# Mutating a minibinder against the LexA repressor

The target is the LexA repressor from Eubacteriales.

Target sequence: MATSFTRSNLNKTSEIILDYVKNYIAQNGYPPSVRDICQGVGIKSTSTVHSHLKRLEELGQLEYKSGKRRAICVADEPAETVLLHRSTAVWLPLIGTVTAGVPILATQQIEKYIPFAEDSFSDPEHLFMLRVRGDSMKDAAILEDDLVIVRQQQQADYGSIIVALIEDEATVKRFIRHNGQPYLKPENPAYRLIPFFADNCRILGKVVGVFREY

Starting binder: QRRRENFAVLYALRRFFRFQLEAVPAGSAEARALRRNFRENFRRIFRELFPDLADEADEYEEFFASGLGLNQ

Here is the predicted structure of the unmutated complex.
């Protein structure tokens, strides 16, 4: 026999854990770990907390794995909002290096996140960063190993510096109109204009900034 | 405070993929690939940011991924 008071005390302890989890998410914007629960409710054994969480999930009181039950529907929007109000940084993903022959959209591997002050950008949720490879934009002061800050968008005004896809290969160039047609212009005399009117040409976004460390 | 900023990174990751998911048809091959790519990036970044929570990674992944399911 597990305990002499198993039904009553387990229900009370499970309720305490459930209330702790709900309050923790409401206050912090993310779920507590098992260790956080142990400390918060005064339980020494992580295996005991694991057992209660599993039971709560089985009873439909907690959506802990798979997301299949509605008994606890912790709305992500309030939790994310709580966390953002407490954070003083916006984090931009560094997608990696812009190189020919690497299909950026199909195999996105985020290298890391780079923090900026929260009011550095008007729409930070649409921004990402890429590392520049090559010197095709040097006359626009965009050098190899620079990080370009890119606003995700499907259209851009002529004259903008953009990140463009041609047959799934990404490049940073100036978007221009030439003989009535869209072209990509390298900002380097050693390179030629690139036609940008084939069916598999797409704009990924507009370059809105450059970050460089020495 | 470090923990809070590490979770802010995970929310930024989710927002990056949510924006892309909104641009493709629900149930499409593109949408499935984006969700798979989100989970692959999440697992790698979570392990880097929270190495001492590795045995709870699935629970955190499901918590963050539930927001991406809203585009179905």
């Amino acid at each position: 026999m597990a305990t002499s008071f198993t039904r009553s005390n387990l229900n009370k302890t499970s309720e305490i854990i459930l209330d702790y989890v709900k309050n923790y998410i409401a206050q912090n914007g993310y779920p507590p770990s098992v260790r956080d629960i142990c400390q918060g409710v005064g339980i020494k054994s992580t295996s005991t907390v694991h057992s209660h969480l599993k039971r709560l999930e089985e009873l439909g009181q907690l959506e802990y794995k798979s997301g299949k039950r509605r008994a606890i529907c912790v709305a992500d929007e309030p939790a994310e909002t709580v966390l953002l109000h407490r954070s003083t940084a916006v984090w931009l993903p560094l997608i990696g290096t812009v190189t020919a022959g690497v299909p950026i959209l199909a195999t996105q591997q985020i290298e890391k996140y780079i923090p900026f002050a929260e009011d550095s950008f008007s729409d930070p949720e649409h921004l990402f960063m890429l590392r520049v490879r090559g010197d095709s934009m040097k006359d626009a002061a965009i050098l190899e190993d620079d990080l370009v800050i890119v606003r995700q968008q499907q259209q851009a005004d002529y004259g903008s510096i953009i990140v463009a896809l041609i047959e799934d290969e990404a490049t940073v160039k100036r978007f221009i109109r030439h003989n009535g047609q869209p072209y990509l212009k390298p900002e380097n005399p050693a390179y030629r204009l690139i036609p940008f009117f084939a069916d598999n040409c797409r704009i990924l976004g507009k370059v809105v900034g450059v970050f460089r460390e020495y | 405070q470090r923990r809070r900023e590490n979770f802010a990174v995970l929310y930024a990751l989710r927002r990056f993929f949510r924006f892309q998911l909104e641009a493709v048809p629900a149930g499409s091959a593109e949408a499935r690939a984006l969700r798979r790519n989100f989970r692959e990036n999440f697992r790698r970044i979570f392990r880097e940011l929270f190495p001492d929570l590795a045995d709870e990674a699935d629970e955190y992944e499901e918590f963050f991924a539930s927001g991406l399911g809203l585009n179905q």

All structures and outcomes here come from computer prediction, not from experiment.

## Methionine in place of Arg3, tryptophan in place of Phe64

Arg3, in the binder's first helix, forms a salt bridge with the target's Asp36, hydrogen-bonds to its Tyr24 and rests on its Tyr30. Binder Phe64, in the third helix, has no lasting contact.

This mutant is predicted to bind far worse, and no reliable complex emerges. Methionine cannot reproduce arginine's polar bonds, though the bulkier tryptophan may also be responsible.

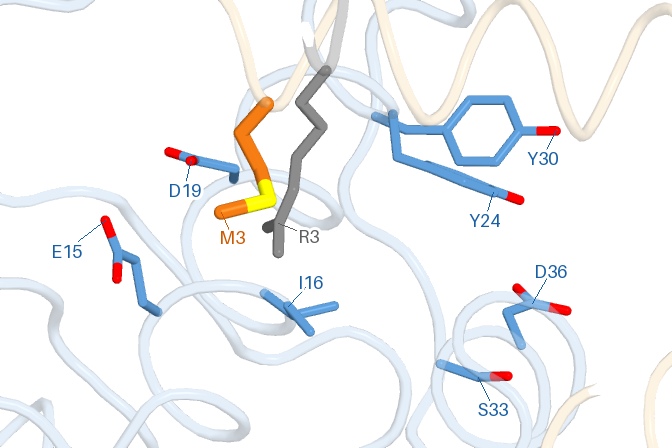
Methionine in place of Arg3 near target Tyr24, Tyr30 and Asp36, with the old side chain gray, the new one orange and target residues blue. These views use one predicted model apiece and draw its polar contacts as dashes; the discussion ignores those that don't recur across predictions.

## Histidine in place of Ser66

Binder Ser66, in the third helix, has no steady partner on the target.

Predicted binding hardly changes, so serine stays. Histidine hydrogen-bonds to the backbone of target Tyr64 and touches Lys65 and Cys73, while binder Arg4 loses a hydrogen bond. Added contacts need not bring a net gain.

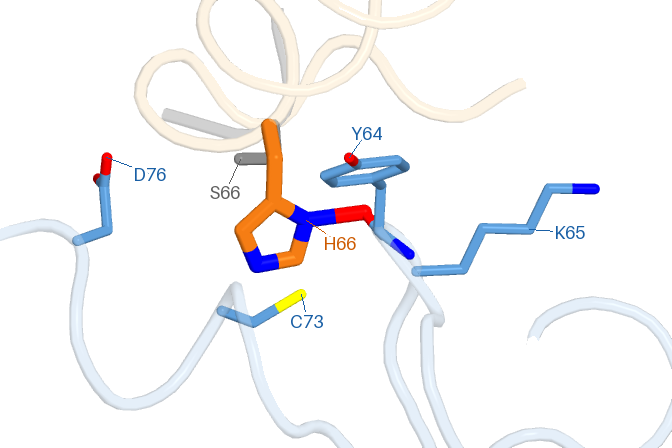
Histidine in place of Ser66, with target Tyr64, Lys65 and Cys73.

## Glutamate in place of Arg14, serine in place of Asn41

Binder Arg14 forms salt bridges with target Asp76 and Glu80. Asn41, in the binder's second helix, hydrogen-bonds to the backbone of target Gln108 and Ile110.

The pair is predicted to bind worse and is dropped. Glutamate puts negative charge beside target Glu80, and the shorter serine loses contact. Either could explain the decline.

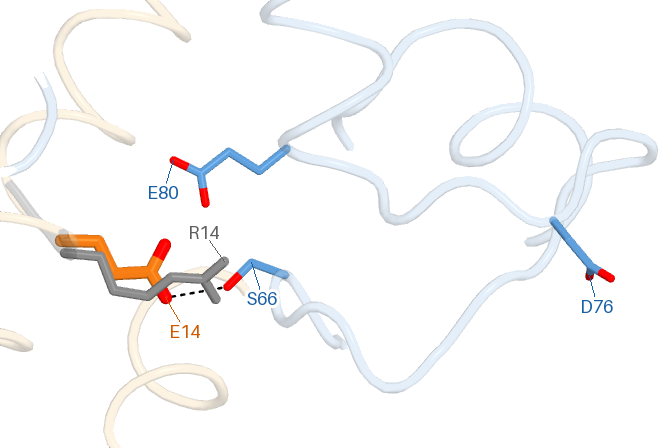
Glutamate in place of Arg14, with target Asp76 and Glu80.

## Tyrosine in place of Phe19, aspartate in place of Glu59

Binder Phe19 lies against target His126 and Gln152, and binder Glu59 against target Tyr64 and Lys65.

The prediction is for better binding, making this the best design so far. Tyrosine keeps the same partners, aspartate loses contact, and binder Arg4 gains target Leu83. These contacts do not readily explain the gain, and neither mutation can be credited alone.

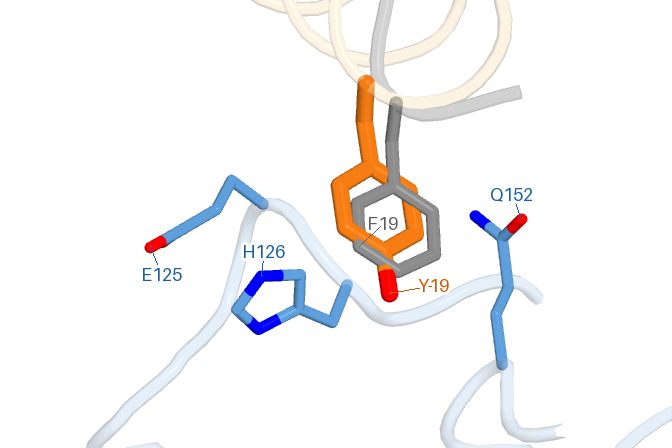
Tyrosine in place of Phe19, with target His126 and Gln152.

## Tyrosine in place of Phe16

Phe16, in the binder's first helix, nestles among the target's nonpolar Pro93, Ile95, Ile110 and Phe128.

This mutant is predicted to bind better and becomes the best design so far. Tyrosine retains those neighbors, reaches target Gln152 and hydrogen-bonds to Gln108. Binder Gln20 also gains hydrogen bonds to both glutamines. A ring with a hydroxyl probably suits this greasy site with its polar rim.

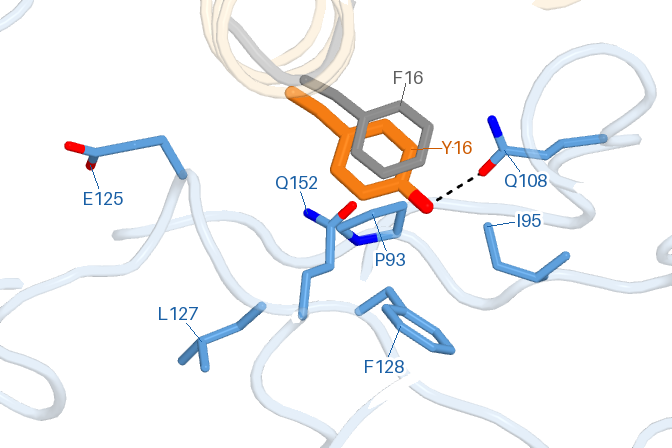
Tyrosine in place of Phe16, with target Pro93, Ile95, Gln108, Phe128 and Gln152.

## Phenylalanine in place of Tyr16, serine in place of Asn37

Binder Tyr16 hydrogen-bonds to target Gln108. Asn37, in the binder's second helix, lies along target Ala106, Thr107 and Gln108, bonding to the backbone of Gln108.

Far worse binding is predicted, and both mutations are discarded. Phenylalanine gives up the hydrogen bond, while serine reaches only the backbone of target Ala106. Undoing the previous gain probably contributes, but serine's share is unknown.

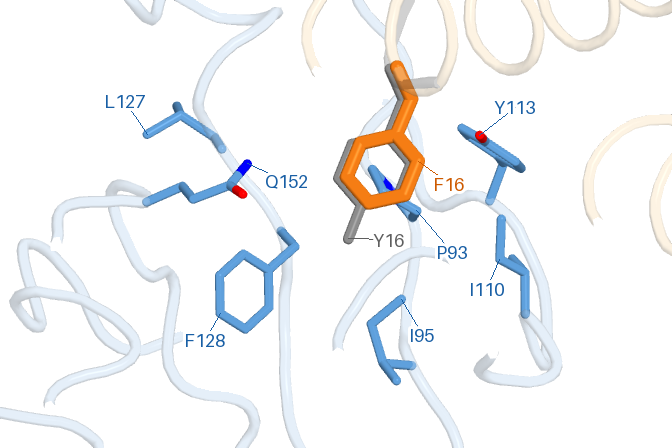
Phenylalanine in place of Tyr16, with target Pro93, Ile95, Ile110 and Phe128.

## Glutamate in place of Asn37

Binder Asn37, which follows target Ala106 through Gln108, now changes alone.

The mutant is predicted to bind far worse than the best design so far. Glutamate still bonds to the backbone of target Gln108, but binder Glu5 loses its hydrogen bonds to target Ser87 and Trp91, and binder Tyr16 leaves Ile110. A longer, charged side chain may fit poorly here and unsettle distant contacts.

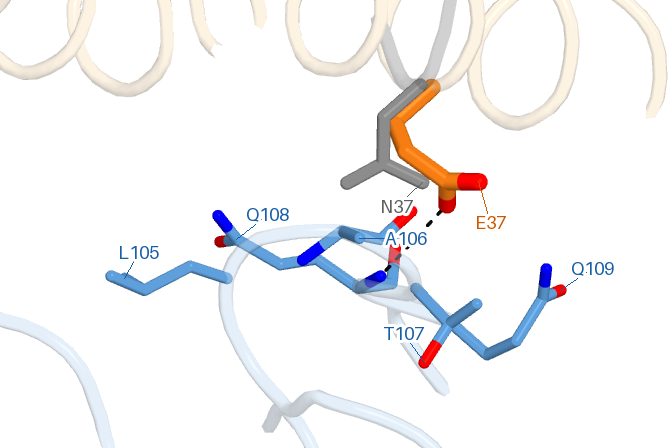
Glutamate in place of Asn37, with target Ala106, Thr107 and Gln108.

## Tryptophan in place of Phe7, isoleucine in place of Asn37

Binder Phe7 rests on target Tyr30, and binder Asn37 bonds to the backbone of target Gln108.

Again the predicted binding is far worse, so neither mutation is kept. Tryptophan adds contact with target Leu83, but binder Arg3 loses its bonds to Tyr24 and Asp36. Isoleucine touches target Ala106 and Gln108, yet its side chain cannot hydrogen-bond. Either mutation may be responsible, although every replacement of Asn37 fits a preference for a compact, neutral amide.

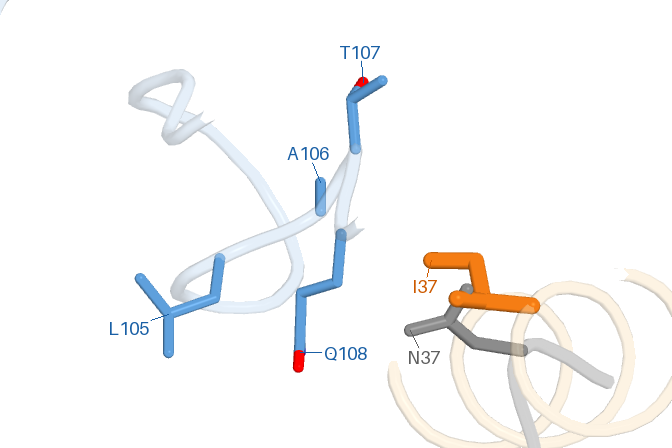
Isoleucine in place of Asn37, with target Ala106 and Gln108.

## Methionine in place of Glu30, aspartate in place of Ser66

Binder Glu30 touches target Val102 and Pro103, while binder Ser66 has no regular partner.

The mutant is predicted to bind about as well and is not adopted. Methionine keeps only Pro103, and aspartate grazes target Lys68. Both positions appear peripheral.

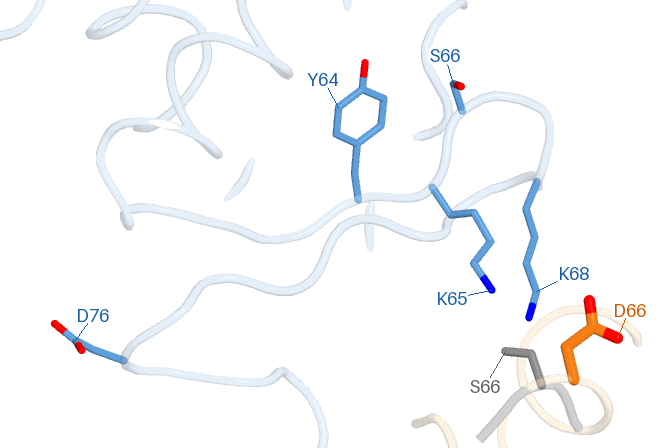
Aspartate in place of Ser66, with target Lys65 and Lys68.

## Methionine in place of Leu13, isoleucine in place of Val24

Binder Leu13 leans on target Tyr113 and hydrogen-bonds to it through its own backbone. Val24, in a binder loop, makes no stable contact.

Together they are predicted to bind better, giving a new best design so far. Methionine stays against Tyr113 without the hydrogen bond, and isoleucine remains free. Binder Phe17 gains target Gln108, while binder Tyr16 loses Ile95 and Ile110. Flexible methionine may let the helix settle differently, but the contacts leave the cause open.

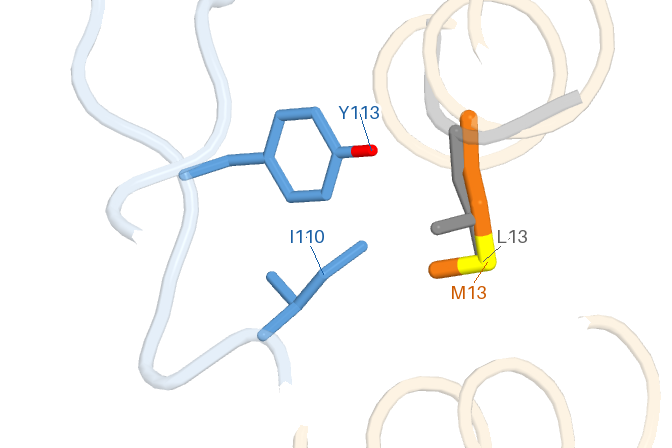
Methionine in place of Leu13, with target Ile110 and Tyr113.

## Phenylalanine in place of Tyr19, glycine in place of Pro25

Binder Tyr19 sits against target His126 and Gln152. Pro25, in a binder loop, has no steady contact.

Predicted binding is essentially unchanged, and the mutant is set aside. Phenylalanine keeps both partners and glycine gains none, suggesting that the hydroxyl at position 19 matters little.

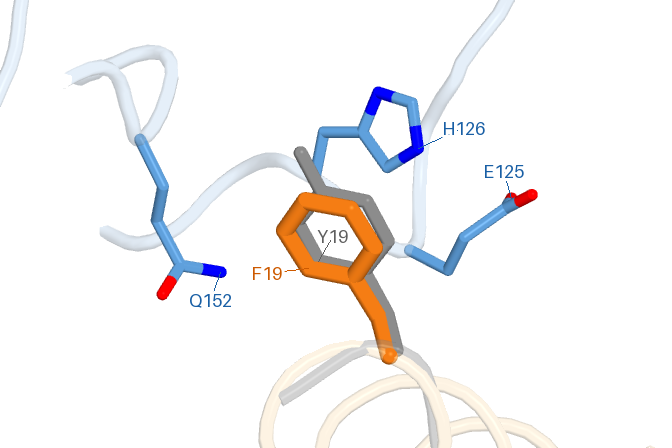
Phenylalanine in place of Tyr19, with target His126 and Gln152.

## Phenylalanine in place of Tyr19, alanine in place of Glu61

Binder Tyr19 again starts against target His126 and Gln152. Glu61, in the binder's third helix, has no lasting target partner.

This combination is predicted to bind far worse and is rejected. The binder shifts, and phenylalanine trades target Gln152 for Glu125. Binder Arg3 loses its polar bonds, and binder Tyr11 its bond to the backbone of target Gly29. Because phenylalanine was tolerated in the previous mutant, suspicion falls on alanine, which makes no contact either. Perhaps Glu61 supports the binder's own fold.

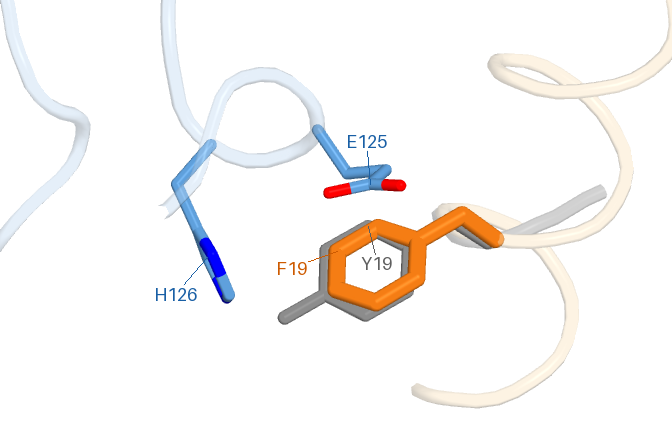
Phenylalanine in place of Tyr19, with target Glu125 and His126 and the old binder overlaid on the new pose.

## Phenylalanine in place of Arg4, serine in place of Asp59

Binder Arg4 touches target Leu83 and the similarly charged Arg86. Binder Asp59 has no consistent contact.

The prediction shows no real difference, so the existing residues stay. Phenylalanine removes the like-charge pairing and adds target Ser87, while serine brushes Arg70 and Ala71. The apparent repulsion may have cost little.

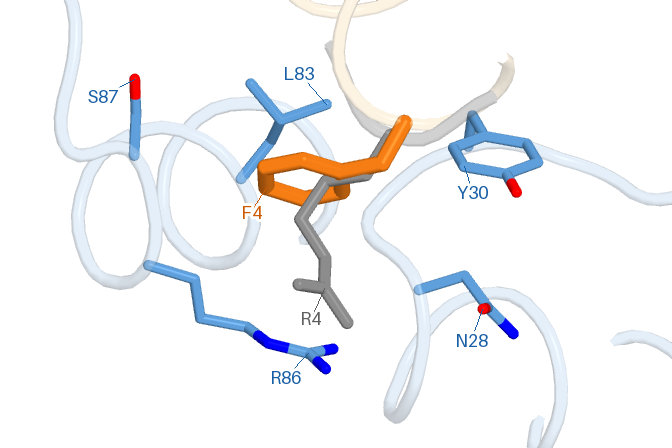
Phenylalanine in place of Arg4, with target Leu83, Arg86 and Ser87.

## Tyrosine in place of Phe7, histidine in place of Arg14

Binder Phe7 contacts target Tyr30, and binder Arg14 pairs with target Asp76 and Glu80.

The mutant is predicted to bind far worse, with no dependable placement on the target. Histidine, shorter and mostly uncharged, probably cannot sustain the salt bridges, though the added hydroxyl at position 7 could also interfere.

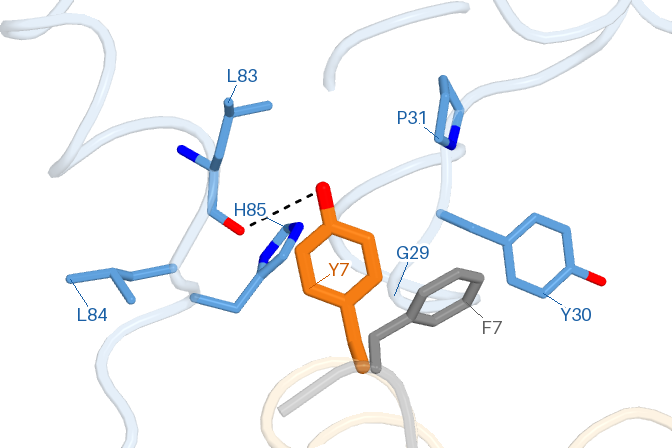
Tyrosine in place of Phe7, with target Tyr30 and Leu83.

## Leucine in place of Val9, histidine in place of Arg15

Binder Val9 fits against target Trp91 and Tyr113. Binder Arg15 forms salt bridges with target Glu80 and Glu125.

Binding is predicted to be far worse, and the complex is too uncertain to read contacts from. Leucine may crowd the aromatic rings, or histidine may forfeit the charge pairing.

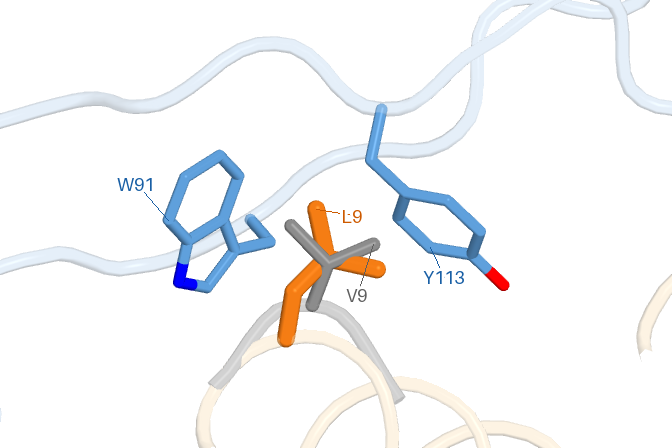
Leucine in place of Val9, with target Trp91 and Tyr113.

## The best design and what the target favors

The best design overall carries methionine in place of Leu13, tyrosine in place of Phe16 and Phe19, isoleucine in place of Val24 and aspartate in place of Glu59. It is predicted to bind far better than the starting design, with a confidently modelled interface.

Final binder: QRRRENFAVLYAMRRYFRYQLEAIPAGSAEARALRRNFRENFRRIFRELFPDLADEADDYEEFFASGLGLNQ

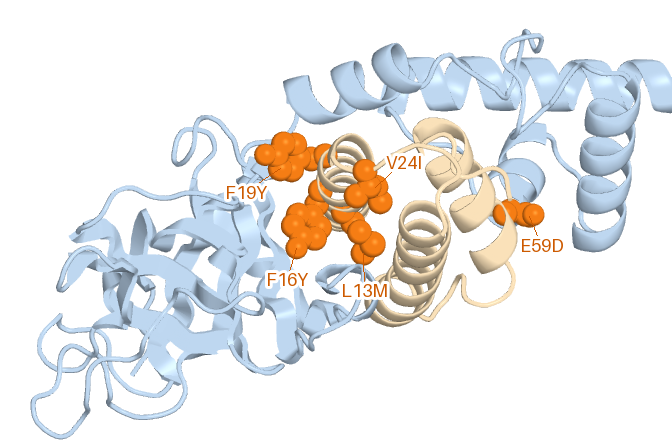
The whole final complex, with the target pale blue, the binder pale orange and side chains that differ from the start as orange spheres.

The clearest predicted preferences are tyrosine at binder position 16, pairing ring contact with a hydrogen bond to target Gln108, and asparagine at 37, against the target's backbone.

With less certainty, since these positions changed only in pairs, the predictions favor arginines at 3, 14 and 15 facing the target's acidic residues, phenylalanine at 7, valine at 9, methionine at 13, an aromatic ring at 19 and asparagine at 41. Binder positions 4, 30, 59 and 66 appear tolerant.

The predictions argue against glutamate at 37 and, more tentatively, against removing the salt-bridging arginines, enlarging residues 7 or 9, or treating Glu61 as dispensable because it does not touch the target.